Interviewer: The target is 3024_t:CDS:1 from Paraglomus, possibly just one domain of it.

Target sequence: MRVGANGKRRINILKTFLVTRAIDTLEKDSEERQEVISRLLYYFDRDKICQPYLFPKTFVDLQQQHWDPIVEWAKERYDVKIELSETDFRYLQLTEAKDKFRAIVNAFDGLKLSAFERATILSNSFLIALGLVEKRLGVEEAVSAASTETNAWIMTWGNVELALDSDQDQLRQQLQSVAYLLVDG

Starting minibinder: NRYDRDGDDNSPRGRLRRAIDEGFSLLRFKAGILGLLYRRMQEAADAYAASDDDDESEEIAAKYERLRRLANRVEDEIAEVIAYIEELMA

The two are predicted to dock like this:
């Protein structure tokens, strides 16, 4: 896939920002670093992939395909209990799970944490971002998981105004930049 | 545990609780659609403000109006789902 001149400039700006953030803010163990980690754990507390839909069936099927494997991977990989908040409107995960994930994320160096922070914001999911930076997910898998709601809406509603290709292309490009940063030695 | 509907309570109260739960899930689903439509409308409004080409501006405005009509329909559907849930809980 080829990126136009403006898209290439935006990708380069993103990579520069992530490296600068890693060096200036996230490399040192500081109050600012810990505040970032706490904000990321807020995404875990309210992680969309831990809030399965019961209806419509189209969405149920898509989340079984794209979300459930990520949740099960995280449970097994880190030996944590992850609560699924189906219909009782629970908004918080177990303190034990949050403590384990805090320790995991706290072990990231500044560059990995910078990448993880951006991936979390882009995907709106702590666990999708974790899967990406821990190499459980490729970029396409992360895009599919992050786009599951939109794809379900398009499939169920069939409305062309919701089917904006550029959103997923932009997400893909940004997550590719994040993933590339972690393999760039 | 098991992701199955055969293990659910099939008594009248169990079926009612299930219907209420599915109603809230549908409400969440439609609220998501509405949020996306509002974002597309804001993007169109921003593009309109940045455009200095009359033909482009007209096309953007038409897109905004299609998005508004869709959002109005989803808002109505949300109101209908809320009313349904309230009837179930009465």
């Amino acid at each position: 896939m080829r990126v136009g001149a403006n898209g290439k400039r935006r990708i380069n700006i993103l990579k520069t920002f992530l490296v600068t953030r890693a060096i200036d803010t996230l490399e040192k163990d500081s109050e600012e670093r810990q505040e970032v980690i706490s904000r990321l754990l807020y995404y875990f507390d309210r992680d969309k992939i831990c809030q399965p839909y019961l209806f419509p069936k189209t969405f149920v099927d898509l989340q079984q395909q794209h979300w459930d494997p990520i949740v099960e991977w995280a449970k097994e990989r880190y030996d944590v209990k992850i609560e699924l908040s189906e219909t009782d409107f629970r908004y918080l995960q177990l303190t034990e799970a949050k403590d384990k994930f805090r320790a995991i994320v706290n072990a990231f160096d500044g560059l990995k944490l910078s990448a993880f922070e951006r991936a979390t914001i882009l995907s709106n999911s702590f666990l999708i971002a974790l899967g990406l930076v821990e190499k459980r997910l490729g970029v396409e898998e992360a895009v599919s998981a992050a786009s599951t709601e939109t794809n379900a809406w398009i499939m169920t509603w069939g409305n062309v105004e919701l089917a904006l290709d550029s959103d997923q292309d932009q997400l893909r490009q940004q997550l590719q930049s994040v993933a590339y940063l972690l393999v760039d030695g | 545990n098991r992701y199955d509907r055969d293990g659910d309570d099939n008594s009248p109260r169990g079926r009612l609780r299930r219907a209420i739960d599915e109603g809230f899930s549908l409400l969440r689903f439609k609220a998501g659609i509405l949020g996306l439509l509002y974002r597309r409308m804001q993007e169109a409004a921003d593009a309109y403000a940045a455009s200095d080409d009359d033909d482009e501006s007209e096309e953007i405005a038409a897109k905004y109006e299609r998005l508004r009509r869709l959002a109005n329909r989803v808002e109505d559907e949300i109101a209908e789902v809320i009313a349904y849930i309230e009837e179930l809980m009465a």

Designer: Every structure and binding outcome here is computed, not measured.

Interviewer: What are the binder mutations Leu26 to Phe, Arg28 to Leu and Leu36 to Ile likely to do to binding?

Designer: Likely diminish it, with no reliable pose predicted. In the starting design's first helix, Leu26 rests on target Phe55, Leu36 meets target Trp153 and Leu162, and Arg28 hydrogen-bonds to target Gln51 and Tyr53. Leucine's side chain cannot make those bonds, but the blame could lie with any of the mutations. The starting design remains the current lead.

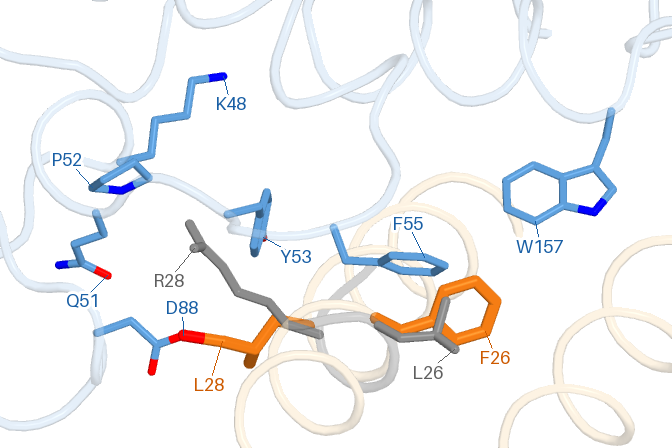
Arg28 to Leu and Leu26 to Phe near target Gln51, Tyr53 and Phe55, with old side chains gray, new ones orange and target residues blue. These views use one predicted model apiece and draw its polar contacts as dashes; the text follows the consensus of the predictions, so the two can differ.

Interviewer: Does Tyr3 to Trp leave the binder's affinity intact?

Designer: Yes, predicted affinity is intact. Tyr3, in the binder's opening loop, lies against target Val60 and Gln64. Tryptophan finds no lasting contact, suggesting that this packing adds little here. Tyrosine stays.

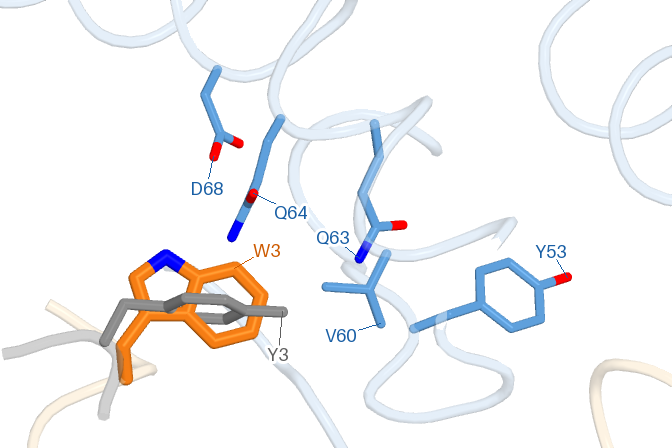
Tyr3 to Trp, with target Val60 and Gln64.

Interviewer: If Ile33 to Gly went into the binder, would the complex be more or less stable?

Designer: Much more stable, by prediction. Ile33, in the first helix, presses on target Trp153, whereas glycine only grazes Trp153 and Trp157. Binder Leu70 leaves target Glu161, but Leu26 gains target Pro56, Lys30 settles against target Trp157, and Glu77 hydrogen-bonds to that tryptophan. Removing the side chain probably lets the helices sit closer to these bulky rings. This mutant becomes the current lead.

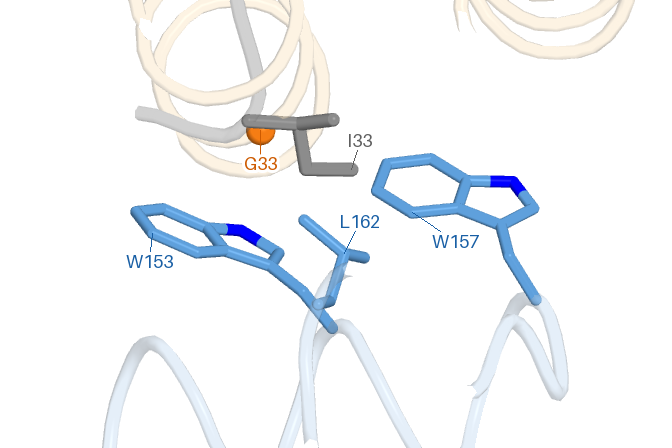
Ile33 to Gly, with target Trp153, Trp157 and Leu162.

Interviewer: What's Glu22 to Asp likely to do to binding?

Designer: Likely nothing. Both acids touch target Phe55 from the first helix, so the shorter one seems sufficient, although binder Ser25 stops packing against target Leu54. Glutamate stays.

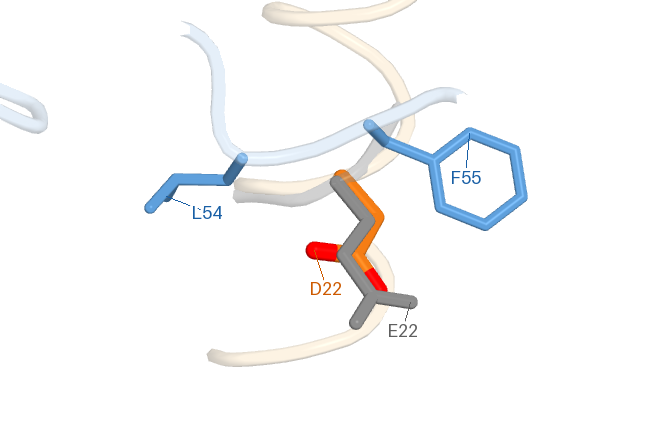
Glu22 to Asp, with target Leu54 and Phe55.

Interviewer: Does affinity survive Leu26 to Tyr?

Designer: Yes, it is predicted to hold. Tyrosine covers target Phe55 and Pro56 as leucine does, so this spot apparently accepts an aromatic ring too. Binder Arg2 loses touch with target Leu84, and the current lead is unchanged.

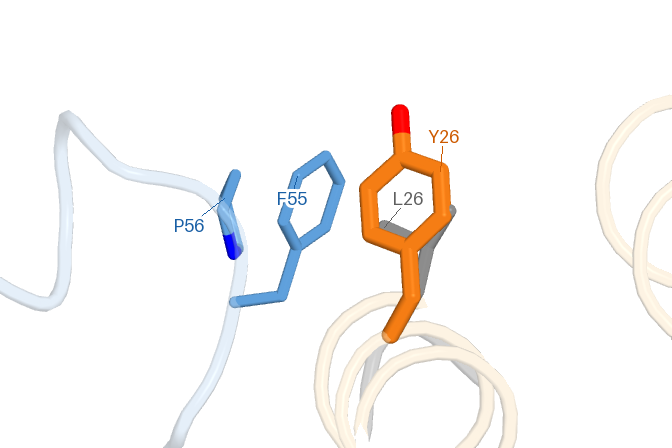
Leu26 to Tyr, with target Phe55 and Pro56.

Interviewer: With Val74 to Leu, would the complex be more or less stable?

Designer: Less stable, in the model. Either residue reaches target Trp157 from the second helix. With leucine, binder Phe29 also meets that ring, but Lys30 and Glu77 lose it and Leu26 loses target Pro56. Those are the contacts that came with Gly33, so the longer side chain may spoil the close fit. Valine stays.

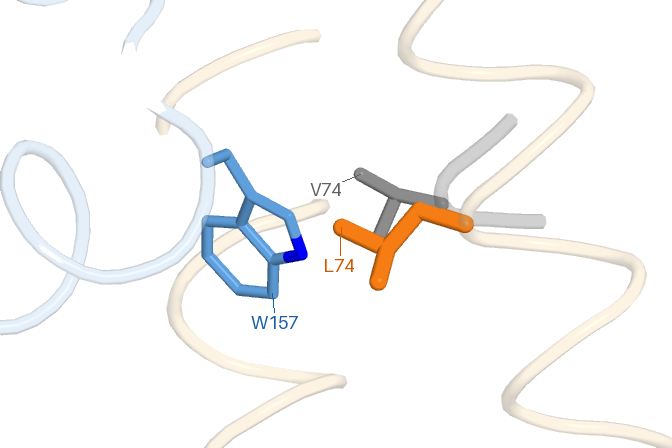
Val74 to Leu, with target Trp157.

Interviewer: What's Arg2 to Tyr likely to do?

Designer: Likely nothing to binding. From the opening loop, Arg2 touches target Pro52 and Leu84 and forms a salt bridge with target Asp68. Tyrosine holds no consistent contact, so those interactions look dispensable. The current lead keeps arginine.

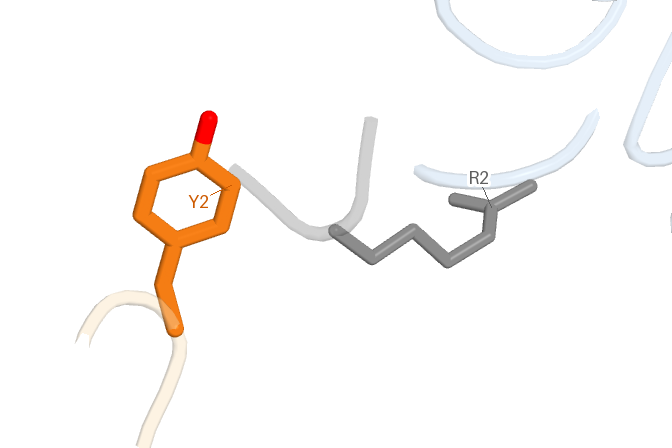
Arg2 to Tyr, with the old binder overlaid on the new pose and no target residue near enough to draw.

Interviewer: Do Phe29 to Leu, Leu67 to Glu and Glu77 to Asp together leave affinity intact?

Designer: No, predicted affinity drops sharply. Phe29, in the first helix, nestles among target Tyr53, Pro56, Phe59, Ala152, Trp153 and Thr156, and leucine misses Ala152 and Thr156. In the second helix, Glu67 gives up leucine's faint contact with target Glu161, which it might repel, and the shorter Asp77 loses the hydrogen bond to target Trp157. Binder Leu26 and Lys30 also lose target Pro56 and Trp157, respectively. This mutant cannot apportion the damage, and it is dropped.

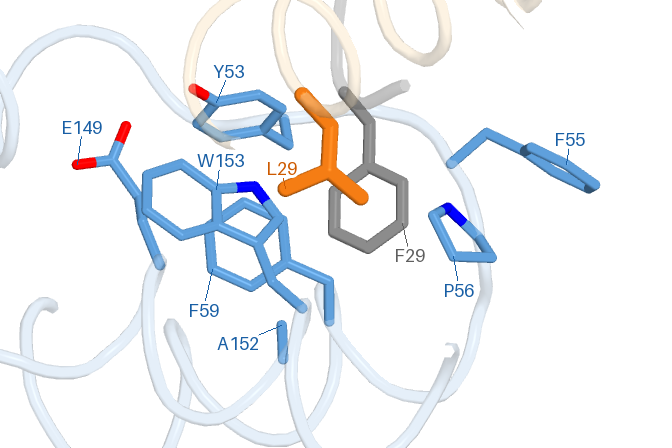
Phe29 to Leu, with target Tyr53, Pro56, Phe59, Ala152 and Trp153.

Interviewer: Would Asn1 to Ser make the complex more or less stable?

Designer: About equally stable, as modelled. Asn1, at the binder's tip, only brushes target Gln64, so there is little to lose when serine makes no regular contact. Asparagine stays.

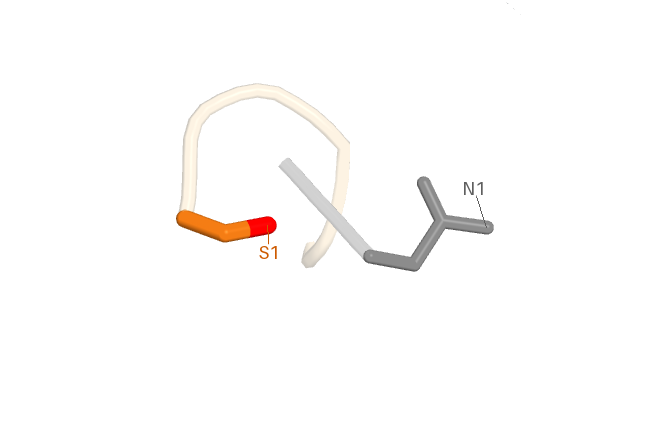
Asn1 to Ser, with the old binder overlaid on the new pose and no target residue within drawing range.

Interviewer: What's Leu36 to Ile likely to do by itself?

Designer: Likely nothing to binding. Isoleucine is similarly sized and hydrophobic, and keeps the contacts with target Trp153 and Leu162. That shifts suspicion toward its companions in the first mutant, though that one lacked Gly33. Leucine stays.

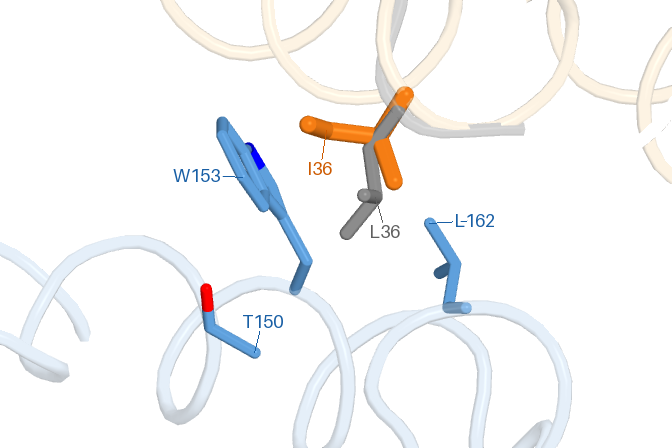
Leu36 to Ile, with target Trp153 and Leu162.

Interviewer: Does Phe29 to Leu alone leave affinity intact?

Designer: No, computed affinity drops. Leucine keeps the backbone hydrogen bond to target Trp153 but again misses target Ala152 and Thr156, probably because it underfills the pocket. Binder Arg40 gains target Leu164 without making up the loss. The triple mutant containing Leu29 fares worse still, suggesting that Glu67, Asp77 or both add harm. Phenylalanine stays.

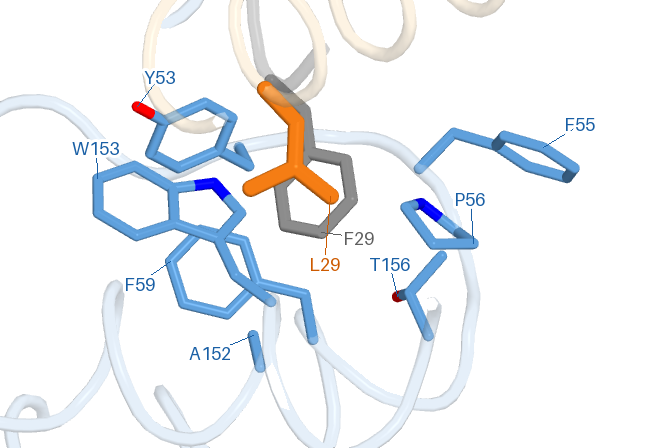
Phe29 to Leu, with target Phe59, Ala152, Trp153 and Thr156.

Interviewer: If Leu37 to Phe went in, would the complex be more or less stable?

Designer: About equally stable, by prediction. In the current lead, Leu37 of the first helix has no firm partner. Phenylalanine reaches target Trp157, as does binder Phe29, while Arg2 loses target Pro52. The extra aromatic packing brings no evident net gain, so leucine stays.

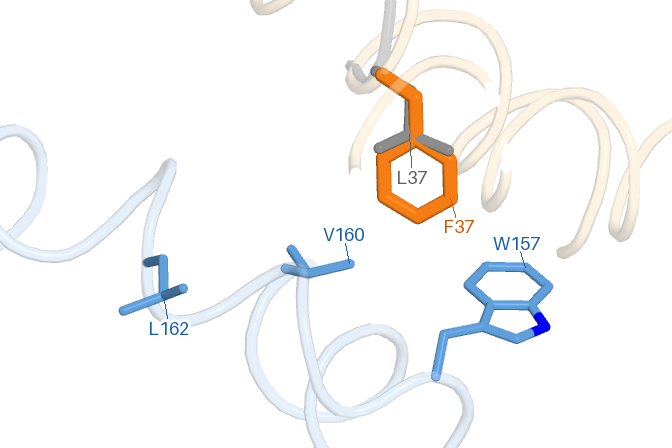
Leu37 to Phe, with target Trp157, Val160 and Leu162.

Interviewer: What are Gly32 to Arg, Gly33 to Ile and Leu37 to Val likely to do to binding?

Designer: Likely diminish it greatly, leaving no trustworthy pose. Both glycines skim target Trp153, while Leu37 has little contact to lose. Restoring Ile33 presumably undoes the earlier gain, and a long arginine beside it may crowd the tryptophan further, though Arg32 is not tested alone. None is kept.

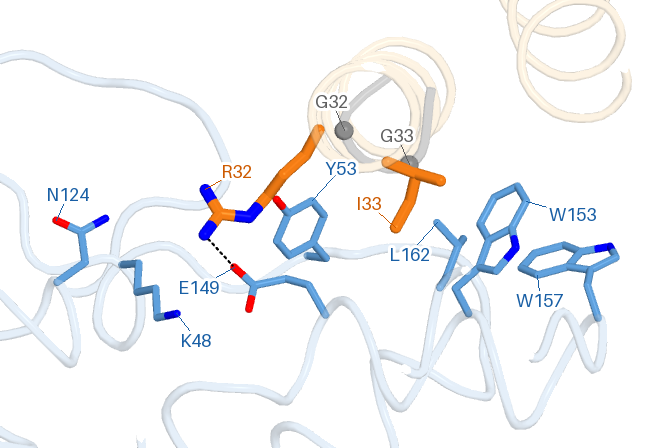
Gly32 to Arg and Gly33 to Ile, with target Trp153, Trp157 and Leu162.

Interviewer: Do Arg2 to Tyr, Arg28 to Lys and Lys63 to Arg leave affinity intact?

Designer: Predicted affinity actually increases. Tyr2 gives up the salt bridge to target Asp68, but now hydrogen-bonds to the backbone of target Pro52 and Ser85 and lies against Leu54 and Leu84. Lys28 loses arginine's hydrogen bonds, keeps target Tyr53 and reaches target Thr87. In the second helix, Arg63 adds a salt bridge to target Glu161, which lysine merely touches. Binder Arg40 also gains target Leu164 and a hydrogen bond to the Leu162 backbone. Tyr2 alone makes no difference, so the gain seems to need at least one of the others. This mutant becomes the current lead.

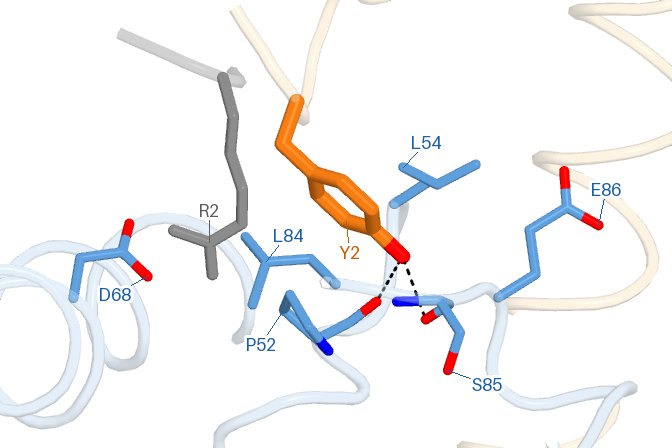
Arg2 to Tyr, with target Pro52, Leu54, Leu84 and Ser85.

Interviewer: With Arg17 to Gln, Arg18 to Phe and Ile20 to Leu, would the complex be more or less stable?

Designer: About equally stable, in the model. These first-helix positions have no sustained target contact before or after, which probably explains it. Binder Arg40 loses its hydrogen bond to target Leu162, and the current lead stands.

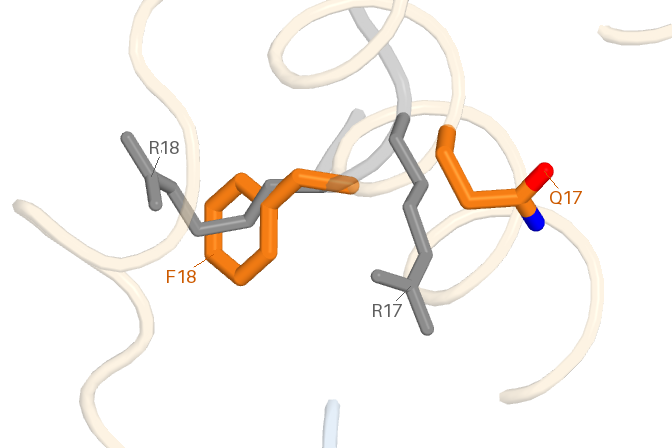
Arg17 to Gln and Arg18 to Phe, with no target residue close enough to show.

Interviewer: Which design comes out best overall?

Designer: The one carrying Tyr2, Lys28, Gly33 and Arg63. It has a confidently modelled interface and is predicted to bind far better than the start.

Its sequence: NYYDRDGDDNSPRGRLRRAIDEGFSLLKFKAGGLGLLYRRMQEAADAYAASDDDDESEEIAARYERLRRLANRVEDEIAEVIAYIEELMA

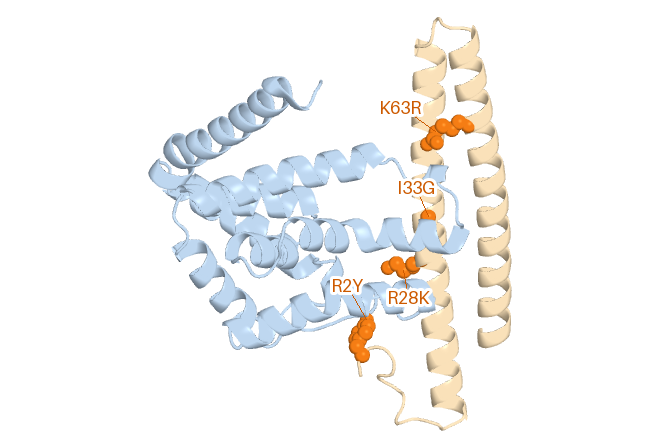
The whole final complex, with the target pale blue, the binder pale orange and side chains that differ from the start as orange spheres.

Interviewer: What does this target want from a binder?

Designer: The predictions favor a close fit around target Trp153 and Trp157: glycine at binder position 33, compact valine at 74, and phenylalanine at 29 to fill the adjacent pocket. Binder Lys30 and Glu77 support that fit at Trp157. Positions 26 and 36 suit hydrophobic side chains, with some freedom of shape.

Positive charge at binder positions 40, 63 and 66 complements target Asp167 and Glu161, and Tyr2, Lys28 and Arg63 are favored as a set. The predictions argue against bulk at 33, leucine at 29 or 74 and, less certainly, a large residue at 32 or changes that put an acid at 67 or shorten Glu77.